An antibody Fv against a Chryseobacterium transposase

The starting design is an antibody Fv that sits on the helices and connecting loop near the C-terminus of a Chryseobacterium transposase. All structures and binding effects here are computed, not measured.

Target sequence: MNIKNIHIGNMIRCKVEEHQISIERISRFLNRTDDEIEMMYQAKSIDTDVLLKWCKLLKFDFFRFYTGHLILYAPQARIDNTTGKNGNTMVFRKSIYTQEVKDFILEKIERGTMTASEVVDRYKIPKTTLYKWLKKI

Starting design: VH: QVQLQESGPGLVKPSQTLSLTCSFSGFSEPLSKIRLGWIRQPSGKGLEWLAYIFLKGEKFYNPSLKSRLTISKDTSKNQVSLKITSVTAADTAVYFCARVRRGVLPYWGQGTLVTVSS VL: DIQMTQSTSSLSASVGDRVTITCRASQRVGIEVAWYQQKPGKAVKLLIYYFELLYSGVPSRFSGSGSGTDYTLTISSLQQEDFATYFCQQHTYQRTTFGQGTKLEIK

Here is the predicted structure of the unmutated complex.
């Protein structure tokens, strides 16, 4: 699996099929013709303002594919889930880590190129999260 | 369900090459993700790691023995082999094949005794 | 080269005793420590992995702990079948080394 090759158009198409939203609704919401929408499904990249509209329409955060990808390159400080001023900040019930990211990290440990401590430090993964991944072996 | 079985010559003369085979079966994962290893134990002594191999081909050797070790695989026969050249009495040991998972050894074969004696 | 040292080579105890076996790493190895049980003529069995996780099928009287360079295996109530030799292992960076073993003898 190549986690650096996001095909955003395919992901949007899959989500449209899952929600069964009509082409008429998509066309009106995006202000685009049916042909333009079909071209978006085939595109590997899309303008971020258009992607935001897709996120609103489908109630799905497509930006997570990119931010999950960034964990490997620019890991960020843990989000403070006690900051109530913006409505909420939540620890995801589902992992913020895609299976592809988990597999990549576990392969580093499998090959012995990184220790568990280095994984925690490098990728800012909570120790409890990493233990859950290691325990399933 | 996982089965590992070592086989070897039993007796080897000094200066000869010791050849060992591990026959494996019962893995539910793709073989390309499987890592096996060889560990030995001289009589009344501790365990010594010799080599690891991914069945896709990557090999890792104990640096103190590397010049004498060759690990190989034949996935068509479900086998991993270890050769130790120029053996001495110090190579007398029980030799184990083991499953390696993230450096941990969750499954071991029964072992096979090899004696180096003239 | 990370050495694992089990300073006690042999230990005698009675059924029902709480037994602690220790292992010291020559440098920090973090969570990459495992414990194994070996009985004469038997395959080696994994007991504890990632220094504190109990392997499937291992009785709950076994536990692992440690931090820094010091690691322990504890048997909370020794049973007759626990007579065996116990080894620690570190496995950082694909360079596995084992402790020399602690033989547990039951009185």
């Amino acid at each position: 699996m190549n986690i650096k090759n996001i095909h955003i158009g395919n992901m949007i198409r899959c989500k449209v099929e899952e929600h069964q939203i009509s082409i008429e609704r998509i066309s009106r919401f995006l202000n685009r013709t049916d042909d333009e929408i079909e071209m978006m499904y085939q595109a590997k990249s899309i303008d971020t303002d258009v992607l935001l509209k897709w996120c609103k329409l489908l109630k799905f955060d497509f930006f997570r594919f990119y931010t999950g990808h960034l964990i490997l390159y620019a890991p960020q400080a843990r989000i403070d889930n006690t900051t109530g001023k913006n409505g909420n900040t939540m620890v995801f019930r589902k992992s913020i880590y895609t299976q592809e990211v988990k597999d990549f990290i576990l392969e580093k440990i499998e090959r012995g190129t990184m220790t568990a401590s280095e994984v925690v430090d490098r990728y800012k993964i909570p120790k409890t999260t990493l233990y859950k991944w290691l325990k399933k072996i | 369900q996982v089965q590992l079985q070592e086989s070897g010559p039993g007796l080897v003369k000094p200066s000869q090459t010791l050849s060992l085979t591990c026959s494996f079966s019962g893995f539910s994962e793709p073989l390309s993700k499987i890592r096996l290893g060889w560990i030995r134990q001289p009589s009344g002594k501790g365990l010594e790691w010799l080599a690891y191999i991914f069945l896709k081909g990557e090999k890792f050797y104990n640096p103190s023995l590397k010049s004498r070790l060759t690990i190989s695989k034949d996935t068509s026969k479900n086998q991993v082999s270890l050769k130790i050249t120029s053996v001495t009495a110090a190579d007398t040991a029980v030799y184990f094949c083991a499953r390696v998972r993230r450096g941990v050894l969750p499954y071991w074969g029964q072992g096979t005794l090899v004696t180096v004696s003239s | 080269d990370i050495q694992m040292t089990q300073s006690t080579s042999s230990l005698s105890a009675s059924v029902g005793d709480r037994v602690t076996i220790t292992c010291r790493a020559s440098q920090r190895v973090g969570i990459e420590v495992a414990w194994y049980q070996q009985k004469p003529g038997k395959a080696v069995k994994l007991l504890i992995y990632y220094f504190e996780l109990l392997y499937s099928g291992v009785p709950s009287r076994f536990s692992g702990s440690g931090s820094g360079t010091d690691y322990t295996l504890t048997i909370s109530s020794l049973q007759q079948e626990d007579f065996a030799t116990y080894f620690c292992q570190q496995h950082t960076y694909q360079r596995t080394t084992f402790g020399q073993g602690t033989k547990l003898e039951i009185k």

Numbering runs sequentially along each chain. The heavy chain meets the target helix carrying Glu107, Glu110 and Arg111, largely through charged side chains. The light chain covers target Thr115 through Glu118 and the helix bearing Tyr131, Leu134 and Lys135. This design is the running best until a variant outranks it.

Binding after light-chain L53P is predicted to be about the same. The CDR-L2 leucine rests against target Lys135, whereas proline only grazes that residue and Tyr131, and heavy-chain Arg102 loses some packing too. Those contacts seem to count for little here, and the swap is not kept.

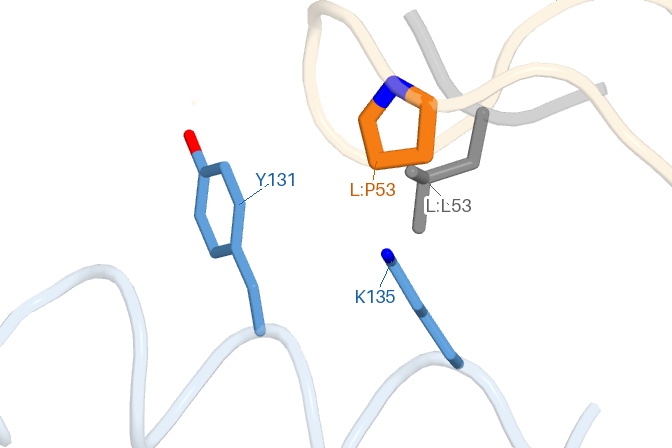
Light-chain L53P beside target Tyr131 and Lys135, with the old side chain gray, the new one orange and the target blue. The close-ups each come from a single predicted structure, whose polar contacts are dashed; the description keeps to bonds found in a majority of the models.

For light-chain H91N, predicted binding moves downward. His91 in CDR-L3 has no stable contact with the target, yet the asparagine design cannot be placed reliably. Contacts do not explain this, though the histidine may support the loop's shape. It stays.

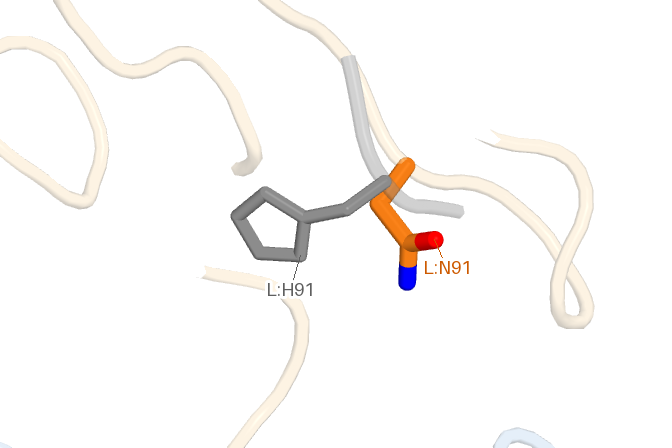
Light-chain H91N, with no target residue near enough to draw.

In the heavy-chain R102T design, the modelled interaction is roughly preserved. Like arginine, threonine at this CDR-H3 position lies against target Ile109 and Glu110 and makes a backbone hydrogen bond to Glu110. The long, charged side chain therefore looks dispensable, but the running best is unchanged.

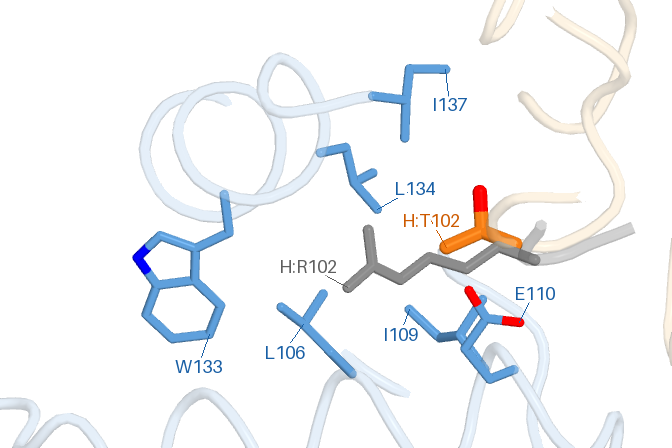
Heavy-chain R102T among target Leu106, Ile109, Glu110 and Leu134.

The computed change in binding for light-chain L53D with Y93F is a large decrease. Tyr93 in CDR-L3 sits on target Thr115 and Glu118 and hydrogen-bonds to the latter, and phenylalanine lacks its hydroxyl. Aspartate meanwhile puts a charge where leucine leaned on target Lys135. No dependable pose emerges, either swap could be responsible, and both are dropped.

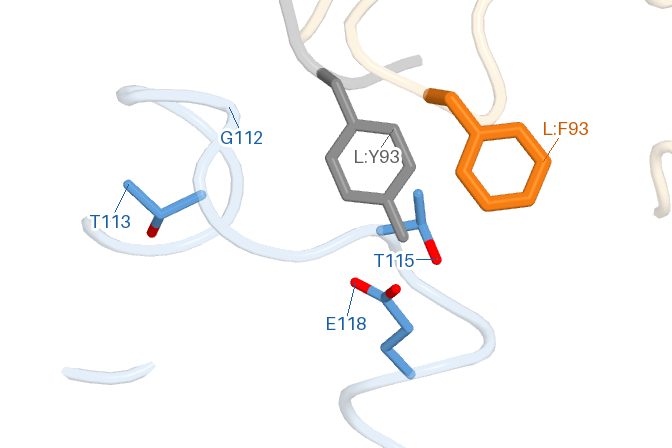
Light-chain Y93F near target Gly112, Thr113, Thr115 and Glu118.

Binding after light-chain E32Y is expected to be far weaker. Glu32 in CDR-L1 touches target Thr115 and hydrogen-bonds to the backbone of Ala116, at the start of a helix, where exposed amides suit a carboxylate. A bulky, neutral ring probably cannot fill that role, although this design's placement is uncertain. Glutamate remains.

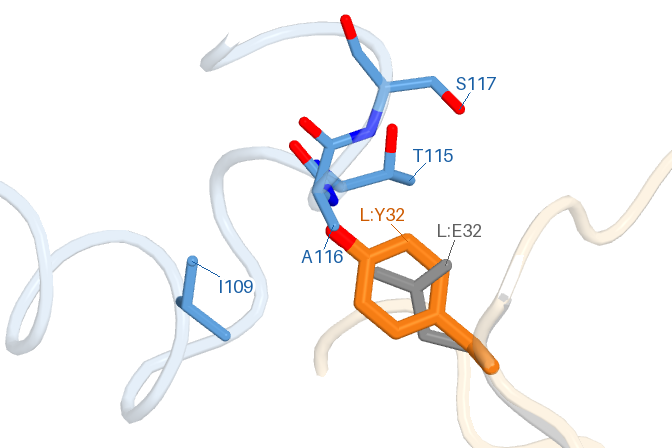
Light-chain E32Y laid onto the earlier design's pose, with target Ile109, Thr115, Ala116 and Ser117.

With light-chain Y49N, the predicted direction of binding is downward. This framework tyrosine lies against target Lys135 and hydrogen-bonds to its backbone. Asparagine may be too short to do the same, but there is no trustworthy pose to check, and the swap is set aside.

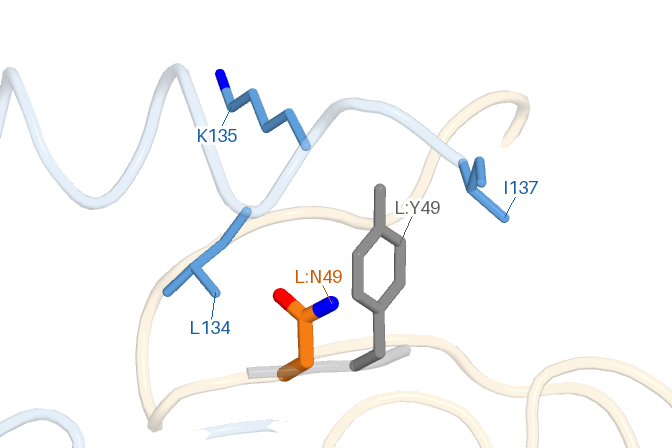
Light-chain Y49N near target Leu134, Lys135 and Ile137.

In the heavy-chain R102H design, the interaction is predicted to hold about level. Histidine keeps the backbone hydrogen bond to target Glu110, adds another to that residue, and reaches Leu106, Leu134 and Ile137. It gives up arginine's packing against target Ile109 and Glu110, however, so gains and losses may cancel. The start is still the running best.

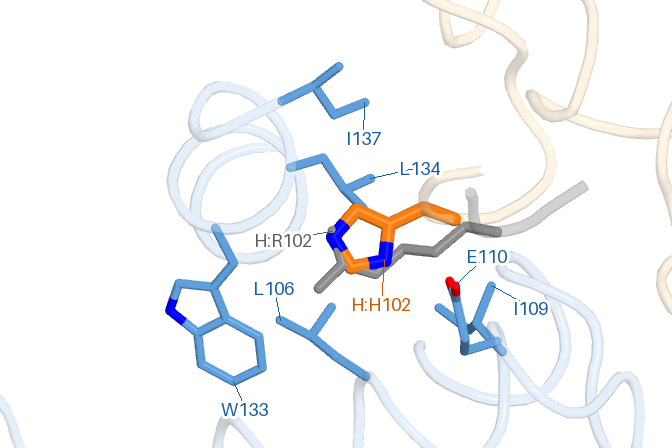
Heavy-chain R102H among target Leu106, Ile109, Glu110, Leu134 and Ile137.

Heavy-chain R102Y brings an increase in computed binding. Tyrosine retains arginine's contacts with target Ile109 and Glu110, including the backbone hydrogen bond, and extends to Leu106 and Leu134. It thus spans a hydrophobic patch between two helices that threonine and histidine each cover only partly, which plausibly explains the difference. Elsewhere, light-chain Tyr50 gains contact with target Ala116, and light-chain Glu52 pairs with target Lys127. This design becomes the running best.

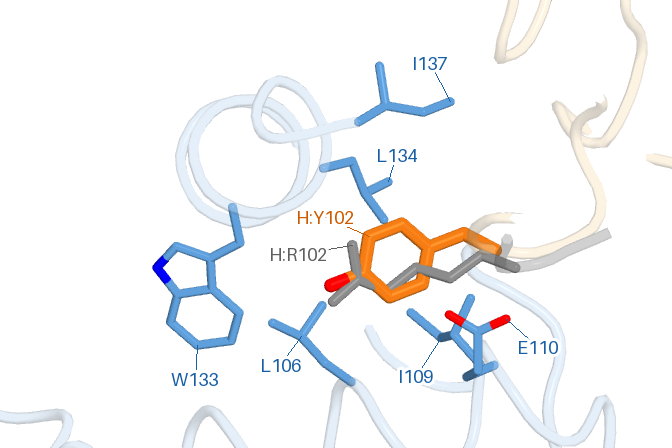
Heavy-chain R102Y among target Leu106, Ile109, Glu110 and Leu134.

Binding after heavy-chain R35Q with light-chain Y50S is predicted to be much weaker. Arg35 in CDR-H1 hydrogen-bonds to the backbone of target Glu110, and Tyr50 in CDR-L2 covers target Ala116 and Leu134. The swaps remove a positive charge and an aromatic surface at once, and the complex has no well-defined pose. Their effects cannot be separated, and neither goes forward.

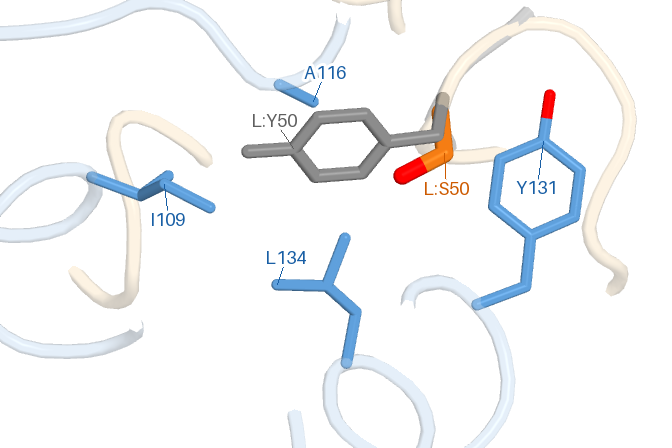
Light-chain Y50S near target Ile109, Ala116, Tyr131 and Leu134.

For light-chain I31L, modelled binding moves upward. In the running best, this CDR-L1 isoleucine touches only target Ala116, while leucine also reaches Lys127, and light-chain Tyr50 settles against target Tyr131. Branching farther from the backbone seems to fit this surface better, even though a few contacts lapse, including the salt bridge from heavy-chain Lys56 to target Glu107. The swap joins the running best.

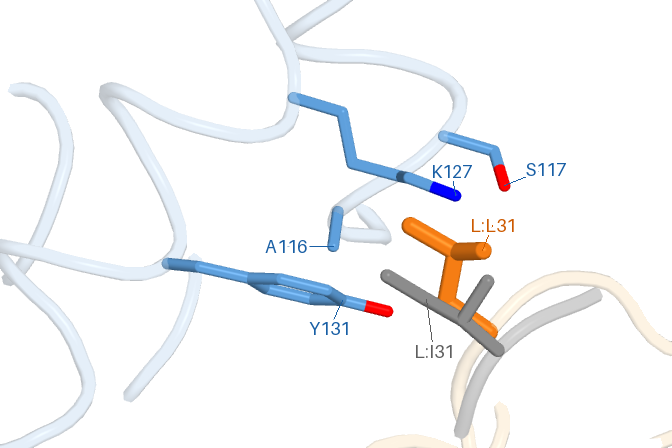
Light-chain I31L beside target Ala116, Ser117, Lys127 and Tyr131.

In the heavy-chain K56D design, the predicted interaction is essentially unchanged. Lys56 in CDR-H2 sits near the like charge of target Arg111, and aspartate turns that into a salt bridge. The contacts do not explain why this brings no benefit, though solvent-exposed ion pairs often contribute little. Lysine is retained.

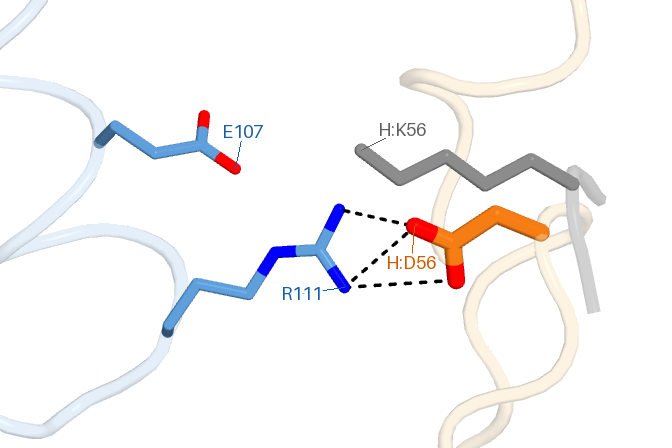
Heavy-chain K56D beside target Glu107 and Arg111.

The expected change in binding for heavy-chain R35K with light-chain F51V is an increase. Lysine keeps arginine's hydrogen bond to the backbone of target Glu110 and adds packing and a salt bridge with that residue. Phe51 in CDR-L2 only brushes target Lys127 and Tyr131, and valine makes no lasting contact. Heavy-chain Lys56 also regains target Glu107. The new lysine contacts are an attractive explanation, but neither swap is tested alone. Both enter the running best.

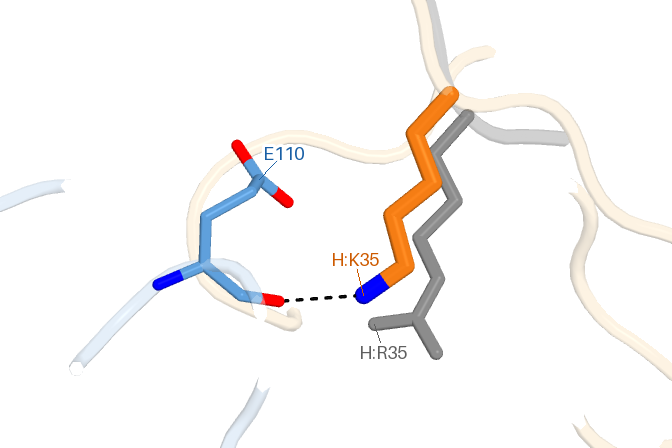
Heavy-chain R35K beside target Glu110.

Binding after heavy-chain K56D with light-chain L31I is computed to be weaker. Aspartate trades the salt bridge with target Glu107 for one with Arg111. Isoleucine contacts target Ala116, Ser117 and Tyr131 but lets go of Lys127. The earlier single swaps point toward the loss of leucine as the cost, although the background has since changed. The pair is not kept.

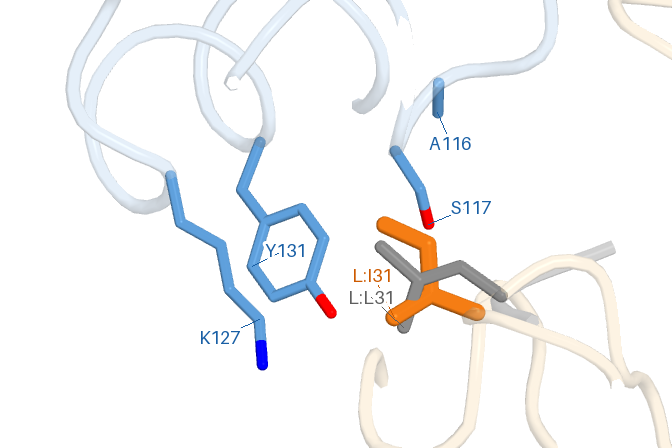
Light-chain L31I beside target Ala116, Ser117, Lys127 and Tyr131.

With light-chain E52W and Y93R, predicted binding turns sharply downward. Tryptophan in CDR-L2 still touches target Tyr131 but forfeits glutamate's salt bridge to Lys127. Arginine pairs with target Glu118 and hydrogen-bonds to the Thr113 backbone, yet loses tyrosine's broad packing across Thr113, Met114, Thr115 and Glu118. Light-chain Leu31 and Tyr50 shed contacts as well. Either swap could account for the drop, and both are discarded.

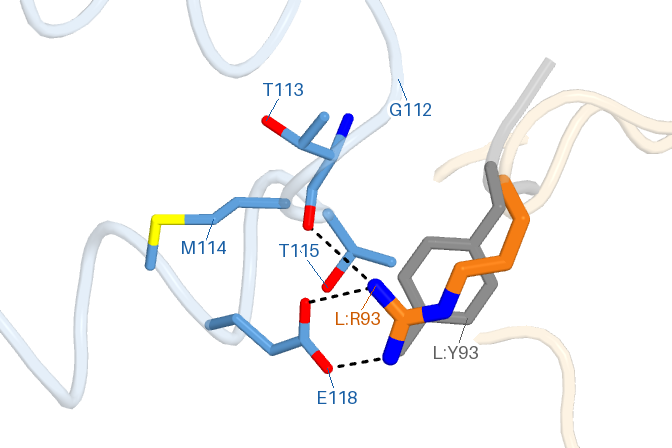
Light-chain Y93R near target Thr113, Met114, Thr115 and Glu118.

In the design with light-chain Y50F and L53V, the modelled interaction is weakened. Phenylalanine keeps tyrosine's contacts with target Ala116, Tyr131 and Leu134, and valine keeps leucine's with Tyr131 and Lys135, so the contacts offer no explanation. The missing hydroxyl or the shorter aliphatic side chain may matter in subtler ways. The running best stands.

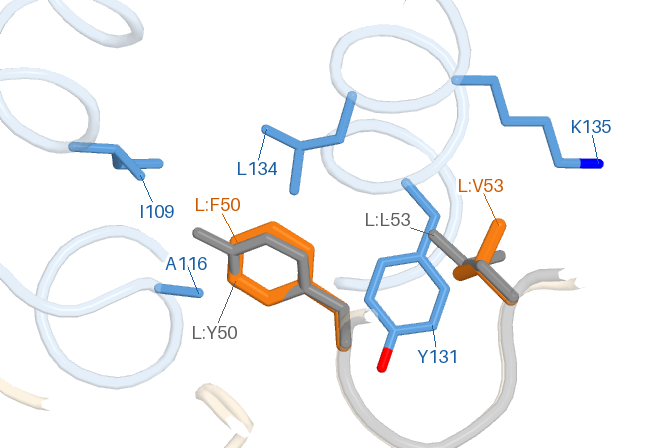
Light-chain Y50F and L53V near target Ala116, Tyr131, Leu134 and Lys135.

The best design overall carries heavy-chain R35K and R102Y with light-chain I31L and F51V. It is predicted to bind far better than the start, and its interface is modelled with confidence.

Final design: VH: QVQLQESGPGLVKPSQTLSLTCSFSGFSEPLSKIKLGWIRQPSGKGLEWLAYIFLKGEKFYNPSLKSRLTISKDTSKNQVSLKITSVTAADTAVYFCARVRYGVLPYWGQGTLVTVSS VL: DIQMTQSTSSLSASVGDRVTITCRASQRVGLEVAWYQQKPGKAVKLLIYYVELLYSGVPSRFSGSGSGTDYTLTISSLQQEDFATYFCQQHTYQRTTFGQGTKLEIK

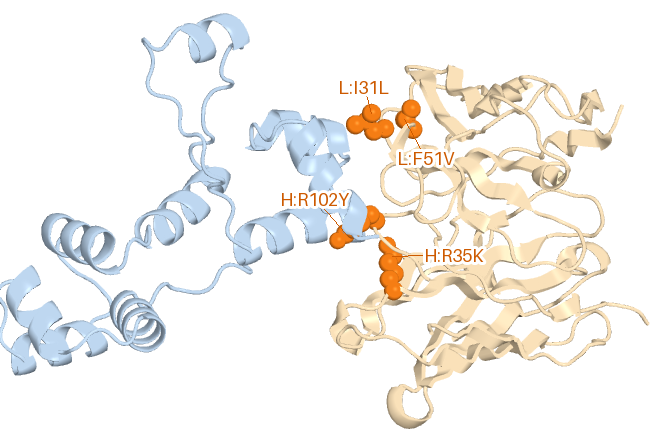
The whole final complex, with the target pale blue, the binder pale orange and the side chains that differ from the start as orange spheres.

On the heavy chain, the predictions favor tyrosine at position 102, large enough to span target Leu106, Ile109 and Leu134. They also favor lysine at 35 facing target Glu110, at least when paired with light-chain Val51. Reversing the charge at heavy-chain 56 offers no predicted gain.

On the light chain, they favor leucine over isoleucine at 31, glutamate at 32 against the backbone of target Ala116, and keeping the binder's Tyr49 and His91. Less directly, paired swaps support light-chain Tyr50 and Leu53 along the target's Tyr131 helix, an acid at 52 facing target Lys127, and tyrosine at 93 across the target loop. The things to avoid are putting a bulky ring in place of these light-chain glutamates and trading the interface tyrosines for small or charged residues.